The target was a DUF4280 domain-containing protein: MPGLILHFGASVMCAHPPGLVTLPAPVQQKVLVGMQPVATALDTWLVSGCALTSSGGPFCATVQWQMFSTKVLAGGQPVVLQPSPPPGTGVGTGVSAPGPPMVQMMQIKVRGV

Starting antibody Fv (VH and VL, each numbered sequentially): VH: DVQLQESGPSLVKPSQTLSLTCSVTGDSITRSLWSWIRKFPGNRLEYMGYVSPDGKTLYNPSLKSRISITRDTSKNQYYLDLNSVTTEDTATYYCANLDQGYWGQGTLVTVSA VL: DIVLTQSPATLSVTPGNSVSLSCRASQSVGTLLHWYQQKSHESPRLLIKAAKFRFSGIPSRFSGSGSGTDFTLSINSVETEDFGMYFCQQQQYLPYTFGGGTKLEIK

Predicted starting complex, target first:
Amino acid sequence: MPGLILHFGASVMCAHPPGLVTLPAPVQQKVLVGMQPVATALDTWLVSGCALTSSGGPFCATVQWQMFSTKVLAGGQPVVLQPSPPPGTGVGTGVSAPGPPMVQMMQIKVRGV
Amino acid sequence: DVQLQESGPSLVKPSQTLSLTCSVTGDSITRSLWSWIRKFPGNRLEYMGYVSPDGKTLYNPSLKSRISITRDTSKNQYYLDLNSVTTEDTATYYCANLDQGYWGQGTLVTVSA
Amino acid sequence: DIVLTQSPATLSVTPGNSVSLSCRASQSVGTLLHWYQQKSHESPRLLIKAAKFRFSGIPSRFSGSGSGTDFTLSINSVETEDFGMYFCQQQQYLPYTFGGGTKLEIK
Repeated sequence: MPGLILHFGASVMCAHPPGLVTLPAPVQQKVLVGMQPVATALDTWLVSGCALTSSGGPFCATVQWQMFSTKVLAGGQPVVLQPSPPPGTGVGTGVSAPGPPMVQMMQIKVRGV
Repeated sequence: DVQLQESGPSLVKPSQTLSLTCSVTGDSITRSLWSWIRKFPGNRLEYMGYVSPDGKTLYNPSLKSRISITRDTSKNQYYLDLNSVTTEDTATYYCANLDQGYWGQGTLVTVSA
Repeated sequence: DIVLTQSPATLSVTPGNSVSLSCRASQSVGTLLHWYQQKSHESPRLLIKAAKFRFSGIPSRFSGSGSGTDFTLSINSVETEDFGMYFCQQQQYLPYTFGGGTKLEIK
């Protein structure tokens, strides 16, 4: 199934607003889409500001994406795809009630399979 | 290029506070989750806790009243304090960035009268 | 806490043969199960991230599979440098937990 290639700098919110999901250190920086490094299976996406932090219990620490290209690699790893239309196919980690993060803004021209 | 190095005393007396430093080079500690893990005699690994990019901490509930993880971003260091130690806290202590696979060399701390 | 049970505890193998190591979780961890190697006097080394993705610099003879509660690390044609301890670690629920390890040793 084709999907949009996810990248560094995409605007992503965790399942518990206002939690912000970012990719601060892309594993590979040579393959780009829209001048931004393409995200791959080895990338770690971090969450800050997850609303569950106010509960005193576990809160989202990272996001694990679940949709990857079967054909397109970057740095030897499958690239992360986002379905179009939403919702995305990720899960917040480190939390007892995980849910999908929401991609709010990303490039919309380049797809992979 | 990322390196982590634990430092601190190798011998601590019961009831004292075990204090360790992790010095990080090659990356900023504000860009990832930074963890402490310990390995007991007999090869059992225990996750102790982390400090996040925004300075928030999360601790293993088994250690909750005794553990403190802090950081000094100007020195690019983060720290472990474990209070009220007993001989059961004898272990090799590692600092780590689990998501990117970086570990320090480990430092053995023996708790003995 | 999620308990990860690794089996066998010790695995003796002649170099050149293939092996599989098991990790079973007490409840589903999705795909958030990682595999580490630790040789004597060394730090743990990440081999497989998220059940199946081989980490940078890891030889292709290592592969991972599984999801939910049952996970397998496979080493195709074991080499002498592969002997040591292997641990699984789950990252879905805090606190993160490690398995008890499998010792891979020369037969």

Every structure and outcome here came from computation, and none was measured in an assay.

The VH K56H variant was set against its parent, the starting design, and its predicted binding was indistinguishable. In CDR-H2, K56 had made no stable contact, whereas the histidine lay against target T53 and F59. Meanwhile VL Q92 lost its hydrogen bond to the backbone of target G92, and VL Y93 left target V95. Gains and losses may have cancelled, and the edit was not kept.

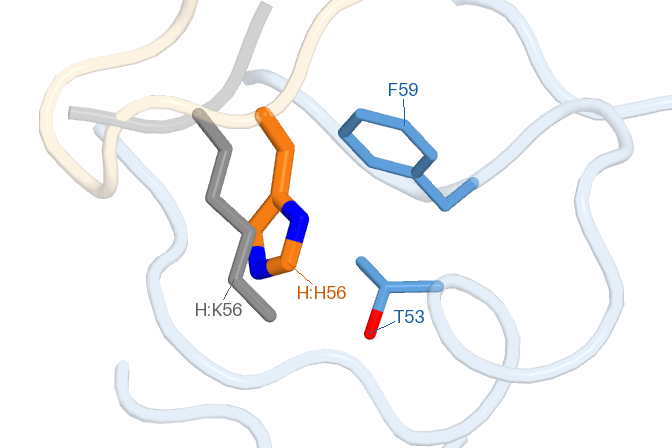
VH K56H beside target T53 and F59, with the old side chain in gray, the new one in orange and target residues in blue. Here and below, any dashes link polar atoms that lie close in one sampled model; the discussion ignores those that don't recur across predictions.

With VH R31Y/VL Q92S, the binder was predicted to bind far less avidly. R31, in CDR-H1, had hydrogen-bonded to the backbone of target P24; tyrosine only grazed target P24 and L46. In CDR-L3, serine preserved the backbone-to-backbone bond with target G94 but lost glutamine's bond to target G92, and VL Y93 left target V95. Either missing hydrogen bond could have been costly, but the pair did not separate them. Both edits were dropped.

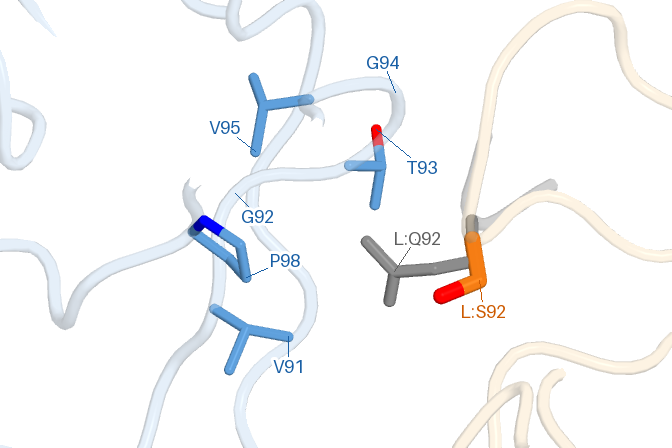
VL Q92S with the target stretch from V91 to V95, and P98.

The computed effect of VH D99G on binding was severely detrimental. This CDR-H3 aspartate had rested against target T44. The glycine variant could not be placed reliably on the target, so there were no new contacts to interpret. Removing the side chain may have both cost a contact and loosened the loop. D99 was retained.

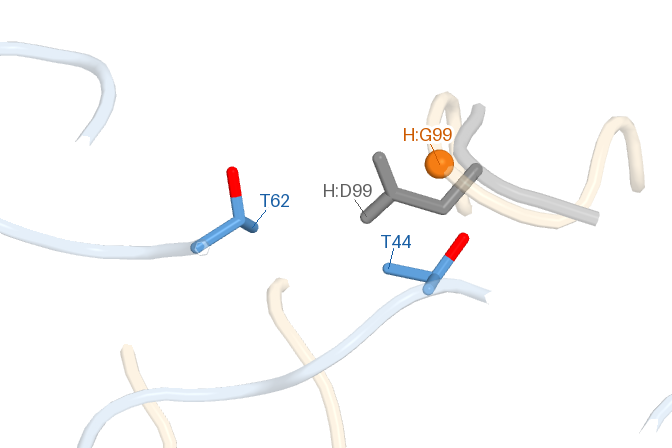
VH D99G with target T44 and T62.

VL F53L made predicted binding much weaker. The CDR-L2 phenylalanine had spanned target A41, F68 and P78, but leucine reached only F68. Framework residue VL K49 also lost its packing on target L42 and its hydrogen bonds to target L42 and T44. New hydrogen bonds from VL T31 and S56 to target Q66 and Q77, respectively, did not compensate, nor did VL Q92 meeting target P98. The broad ring probably helped seat VL, and it stayed.

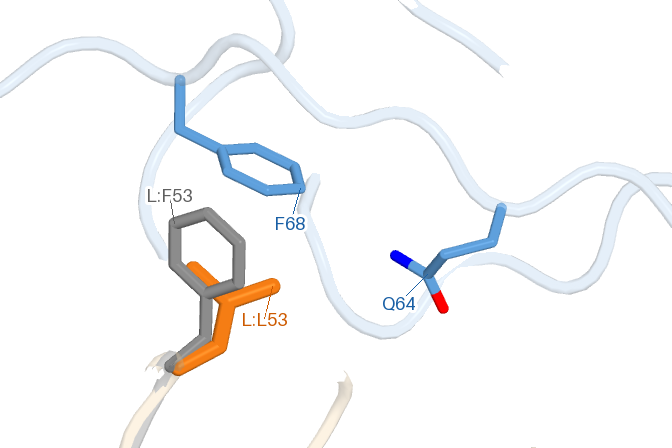
VL F53L near target Q64 and F68, with the old binder laid onto the new pose.

As a result of VH T57V/VL G30Y, predicted affinity increased. In CDR-L1, G30 had offered no lasting contact, while tyrosine covered target V91 and P98, nonpolar side chains well suited to an aromatic ring. VL Q92 gained packing on target T93, and VL Y93 exchanged target V95 for P98. VH position 57, in CDR-H2, went from no stable contact to brushing target F59. The contacts suggested a larger role for the tyrosine, without isolating it. This variant became the parent.

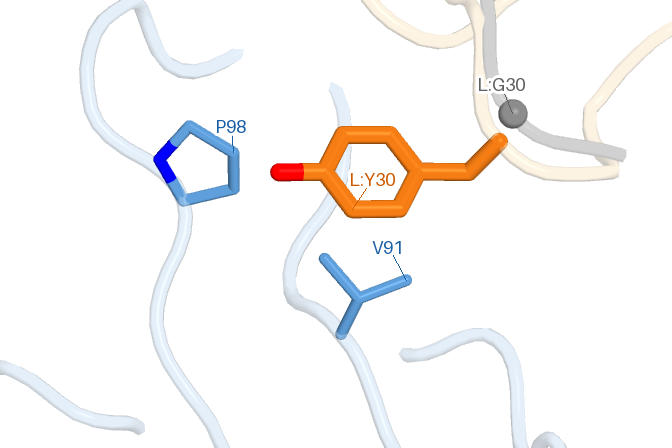
VL G30Y with target V91 and P98.

Set against that new parent, VL Y30D was found to be inferior in modelled binding. Aspartate formed a hydrogen bond to target Q66 but gave up the packing on target V91 and P98. VL Q92 also lost its hold on target G92 and T93, as did VH L33 on target L46. A small charged group seemed a poor substitute for a ring over this nonpolar patch, so Y30 remained.

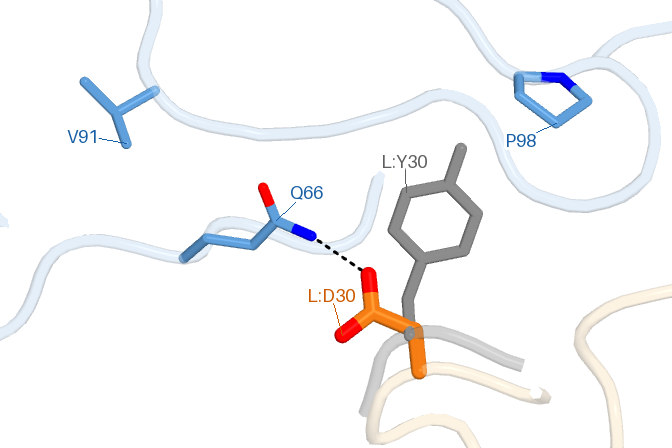
VL Y30D with target Q66, V91 and P98.

With VL F55Y/Y93W, the binder was expected to bind less avidly. At position 55 in CDR-L2, tyrosine met target L42 as phenylalanine had. At position 93 in CDR-L3, tryptophan kept the contacts with target S96 and P98 and added V95. The contacts did not explain the decline, and neither edit was carried forward.

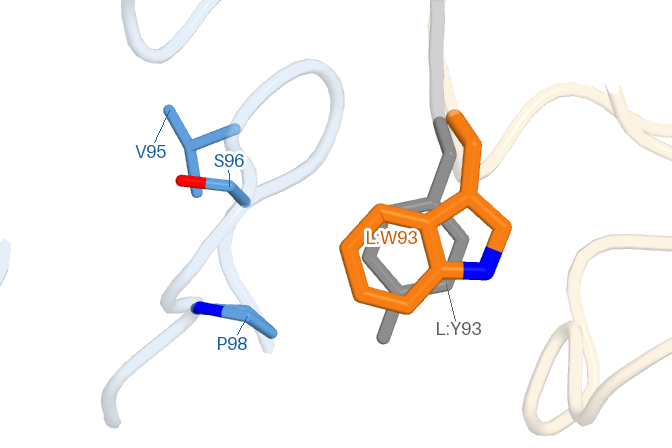
VL Y93W beside target V95, S96 and P98.

The effect of VH D99L on predicted binding was detrimental. Leucine still touched target T44, added a hydrogen bond to it through its own backbone, and reached target T62; VL Y93 regained target V95. These gains gave no clue to the loss. Since glycine had also fared badly, aspartate's charge or polarity may have suited the threonine-lined surface or helped shape CDR-H3. The parent stood.

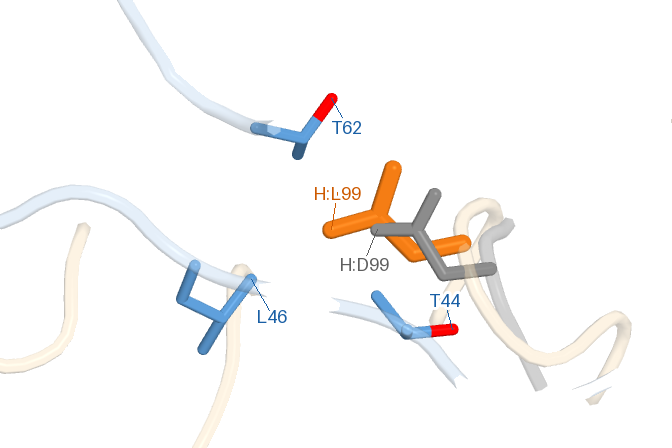
VH D99L among target T44, L46 and T62.

VL Y30F made computed binding no different. Phenylalanine lay over target V91 and P98 just as tyrosine had. Taken with the loss on changing to aspartate, this suggested that the ring did the useful work and the hydroxyl was dispensable. The parent kept Y30.

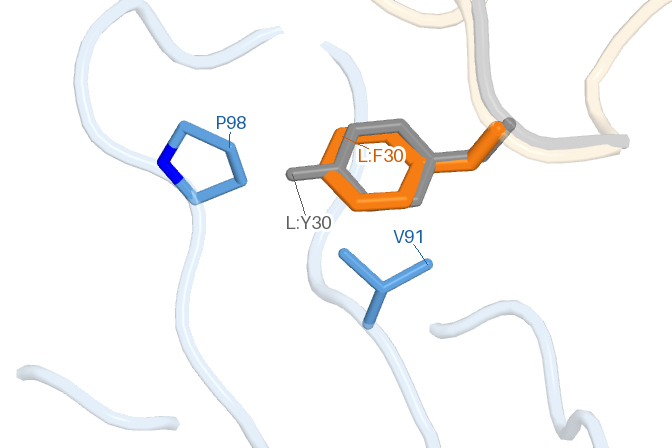
VL Y30F beside target V91 and P98.

After VH V57T/VL F55M, predicted affinity held. The restored threonine skimmed target F59 much as valine had, and methionine made lighter contact with target L42 than phenylalanine. Unless the edits offset each other, both were tolerated, which again pointed to VL G30Y as the likelier source of the earlier gain. Neither was adopted.

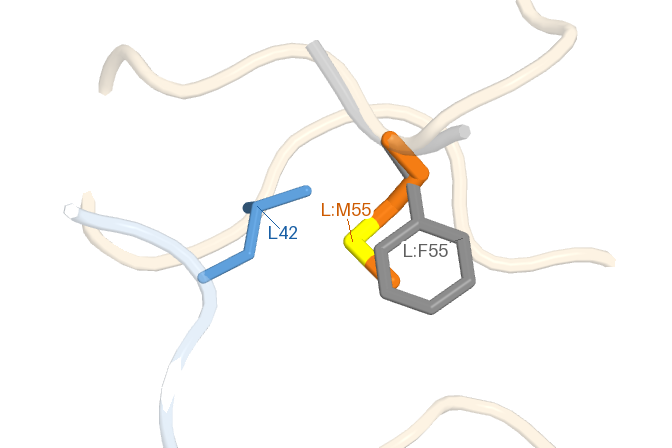
VL F55M next to target L42.

The VH L58Y/D99F variant was compared with the parent, and its predicted binding was far inferior. In CDR-H2, L58 had leaned on target F59, whereas tyrosine found no stable partner. F99 kept aspartate's contact with target T44 and added T62, and VL Y93 picked up target V95. Replacing D99 had already been costly on its own, but the lost F59 contact could also have contributed. The variant was discarded.

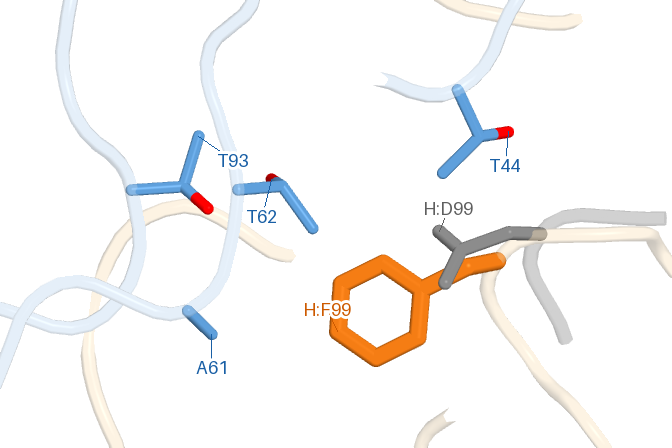
VH D99F with target T44, A61, T62 and T93.

With VL Y96I, the modelled binder bound the target less avidly. The CDR-L3 tyrosine had only lightly touched target A61 and G94. Isoleucine made no persistent contact, and VL Q92 came away from target T93. The ring may have braced the loop or filled space that a shorter, branched side chain could not. Y96 was kept.

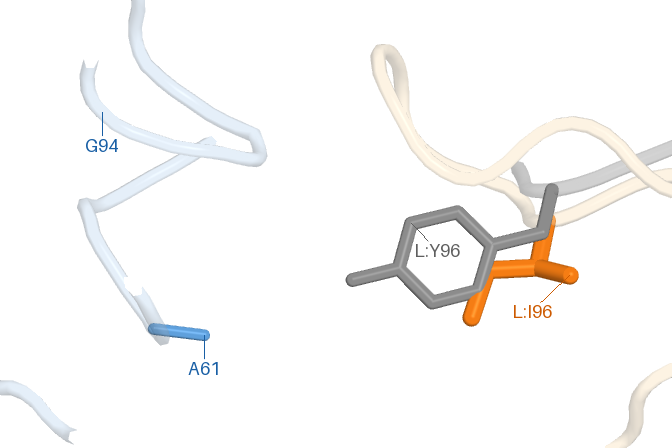
VL Y96I near target A61 and G94.

The predicted effect of VL Q91S on binding was unfavorable. Both side chains at this CDR-L3 position made only glancing contact with target T93 and G94, so direct contacts offered little explanation. Nearby VL Y93 traded target P98 for V95, hinting that glutamine helped position the loop. The edit was set aside.

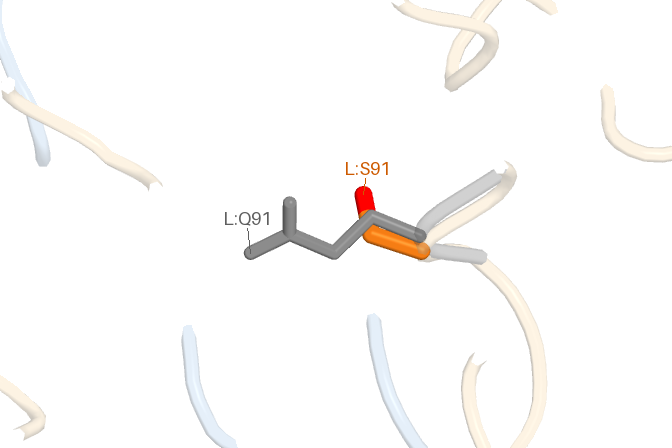
VL Q91S, with no target residue close enough to be drawn.

VL L32R/Y96H made modelled binding weaker. In CDR-L1, L32 had sat against target Q64 and T93; arginine hydrogen-bonded to target T62 and Q64 and lay along Q64 and V95. The faint contacts of VL position 96 moved from target A61 and G94 to V95 and S96. VL L94 gained target S96, but VL Q92 lost target G92 and T93, and VH L33 lost target L46. The long arginine may have disturbed the fit, although losing Y96 could also have accounted for the result. Both edits were dropped.

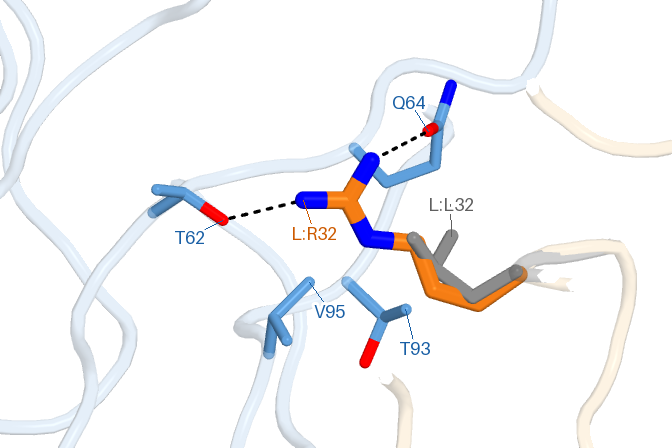
VL L32R among target T62, Q64, T93 and V95.

As a result of VH L33I/P53I, computed affinity rose. In CDR-H1, I33 kept leucine's contact with target L46 and added A61, which VH Y50 relinquished. In CDR-H2, proline had scarcely reached target L46, whereas I53 packed against both L46 and S48. VH D54, K56 and L58 also gained contacts with target S48, F59 and P58, respectively. The branched nonpolar side chains probably fitted these target strands better and let CDR-H2 settle closer, though neither edit was tested alone. This variant became the parent.

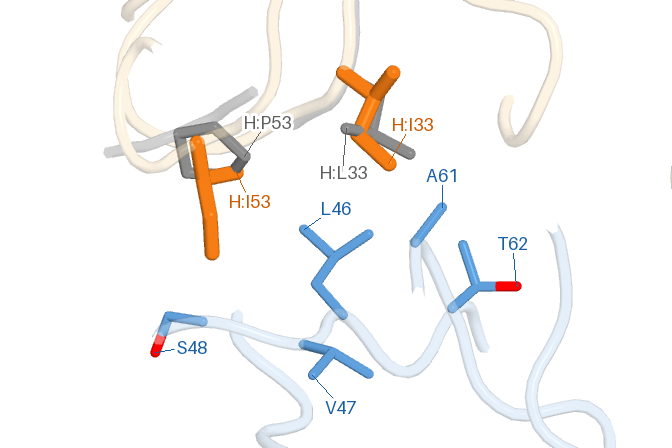
VH L33I/P53I with target L46, V47, S48, A61 and T62.

Set against the updated parent, VL L32T proved superior in predicted binding. Leucine had pressed against target Q64 and T93, while threonine only brushed them, so added contact did not explain the gain. A compact polar side chain may have suited these polar neighbors better than a larger one, a reading compatible with the arginine variant. The edit was carried into the parent.

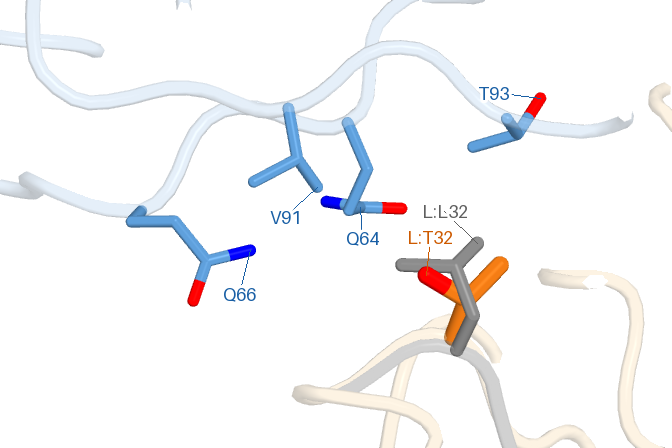
VL L32T with target Q64, Q66, V91 and T93.

With VL L94H, the binder was expected to bind about as before. The CDR-L3 leucine had contacted target G94, and histidine contacted target P58 instead. Exchanging one loop contact for another appeared to be an even trade, and L94 stayed.

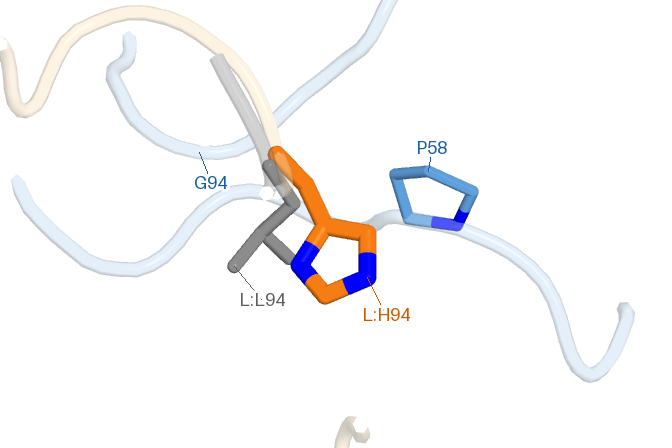
VL L94H with target P58 and G94.

The best design carried VH L33I/P53I/T57V and VL G30Y/L32T. It was predicted to bind far better than the starting design, and its interface was modelled with confidence.

Final sequence: VH: DVQLQESGPSLVKPSQTLSLTCSVTGDSITRSIWSWIRKFPGNRLEYMGYVSIDGKVLYNPSLKSRISITRDTSKNQYYLDLNSVTTEDTATYYCANLDQGYWGQGTLVTVSA VL: DIVLTQSPATLSVTPGNSVSLSCRASQSVYTTLHWYQQKSHESPRLLIKAAKFRFSGIPSRFSGSGSGTDFTLSINSVETEDFGMYFCQQQQYLPYTFGGGTKLEIK

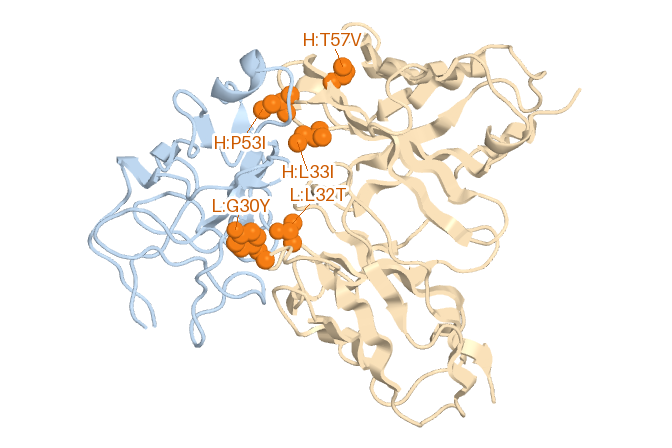
The whole final complex, with the target in pale blue, the binder in pale orange and side chains that differ from the start as orange spheres.

The predictions favored aromatic rings on two nonpolar patches: tyrosine or phenylalanine at VL 30 over target V91 and P98, and VL F53 across target A41, F68 and P78. They also favored the VH I33 and I53 pair around target L46, with VH L58 against target P58 and F59. Beside polar residues they preferred compact polar side chains, namely VH D99 at target T44 and VL T32 near target Q64 and T93. The best design retained hydrogen bonds from VH R31, VL K49 and VL Q92 to the target backbone at P24, L42 and G92, respectively. VL Q91 and Y96 were worth keeping despite their modest contacts, while VH 56 and VL 94 each tolerated histidine.

The predictions argued against glycine or large nonpolar residues at VH 99, leucine at VL 53 and aspartate at VL 30, and against the pairs VH R31Y/VL Q92S, VL F55Y/Y93W and VL L32R/Y96H. Extra contacts alone were a poor guide: the favored designs extended nonpolar packing while preserving the existing hydrogen bonds to the target backbone.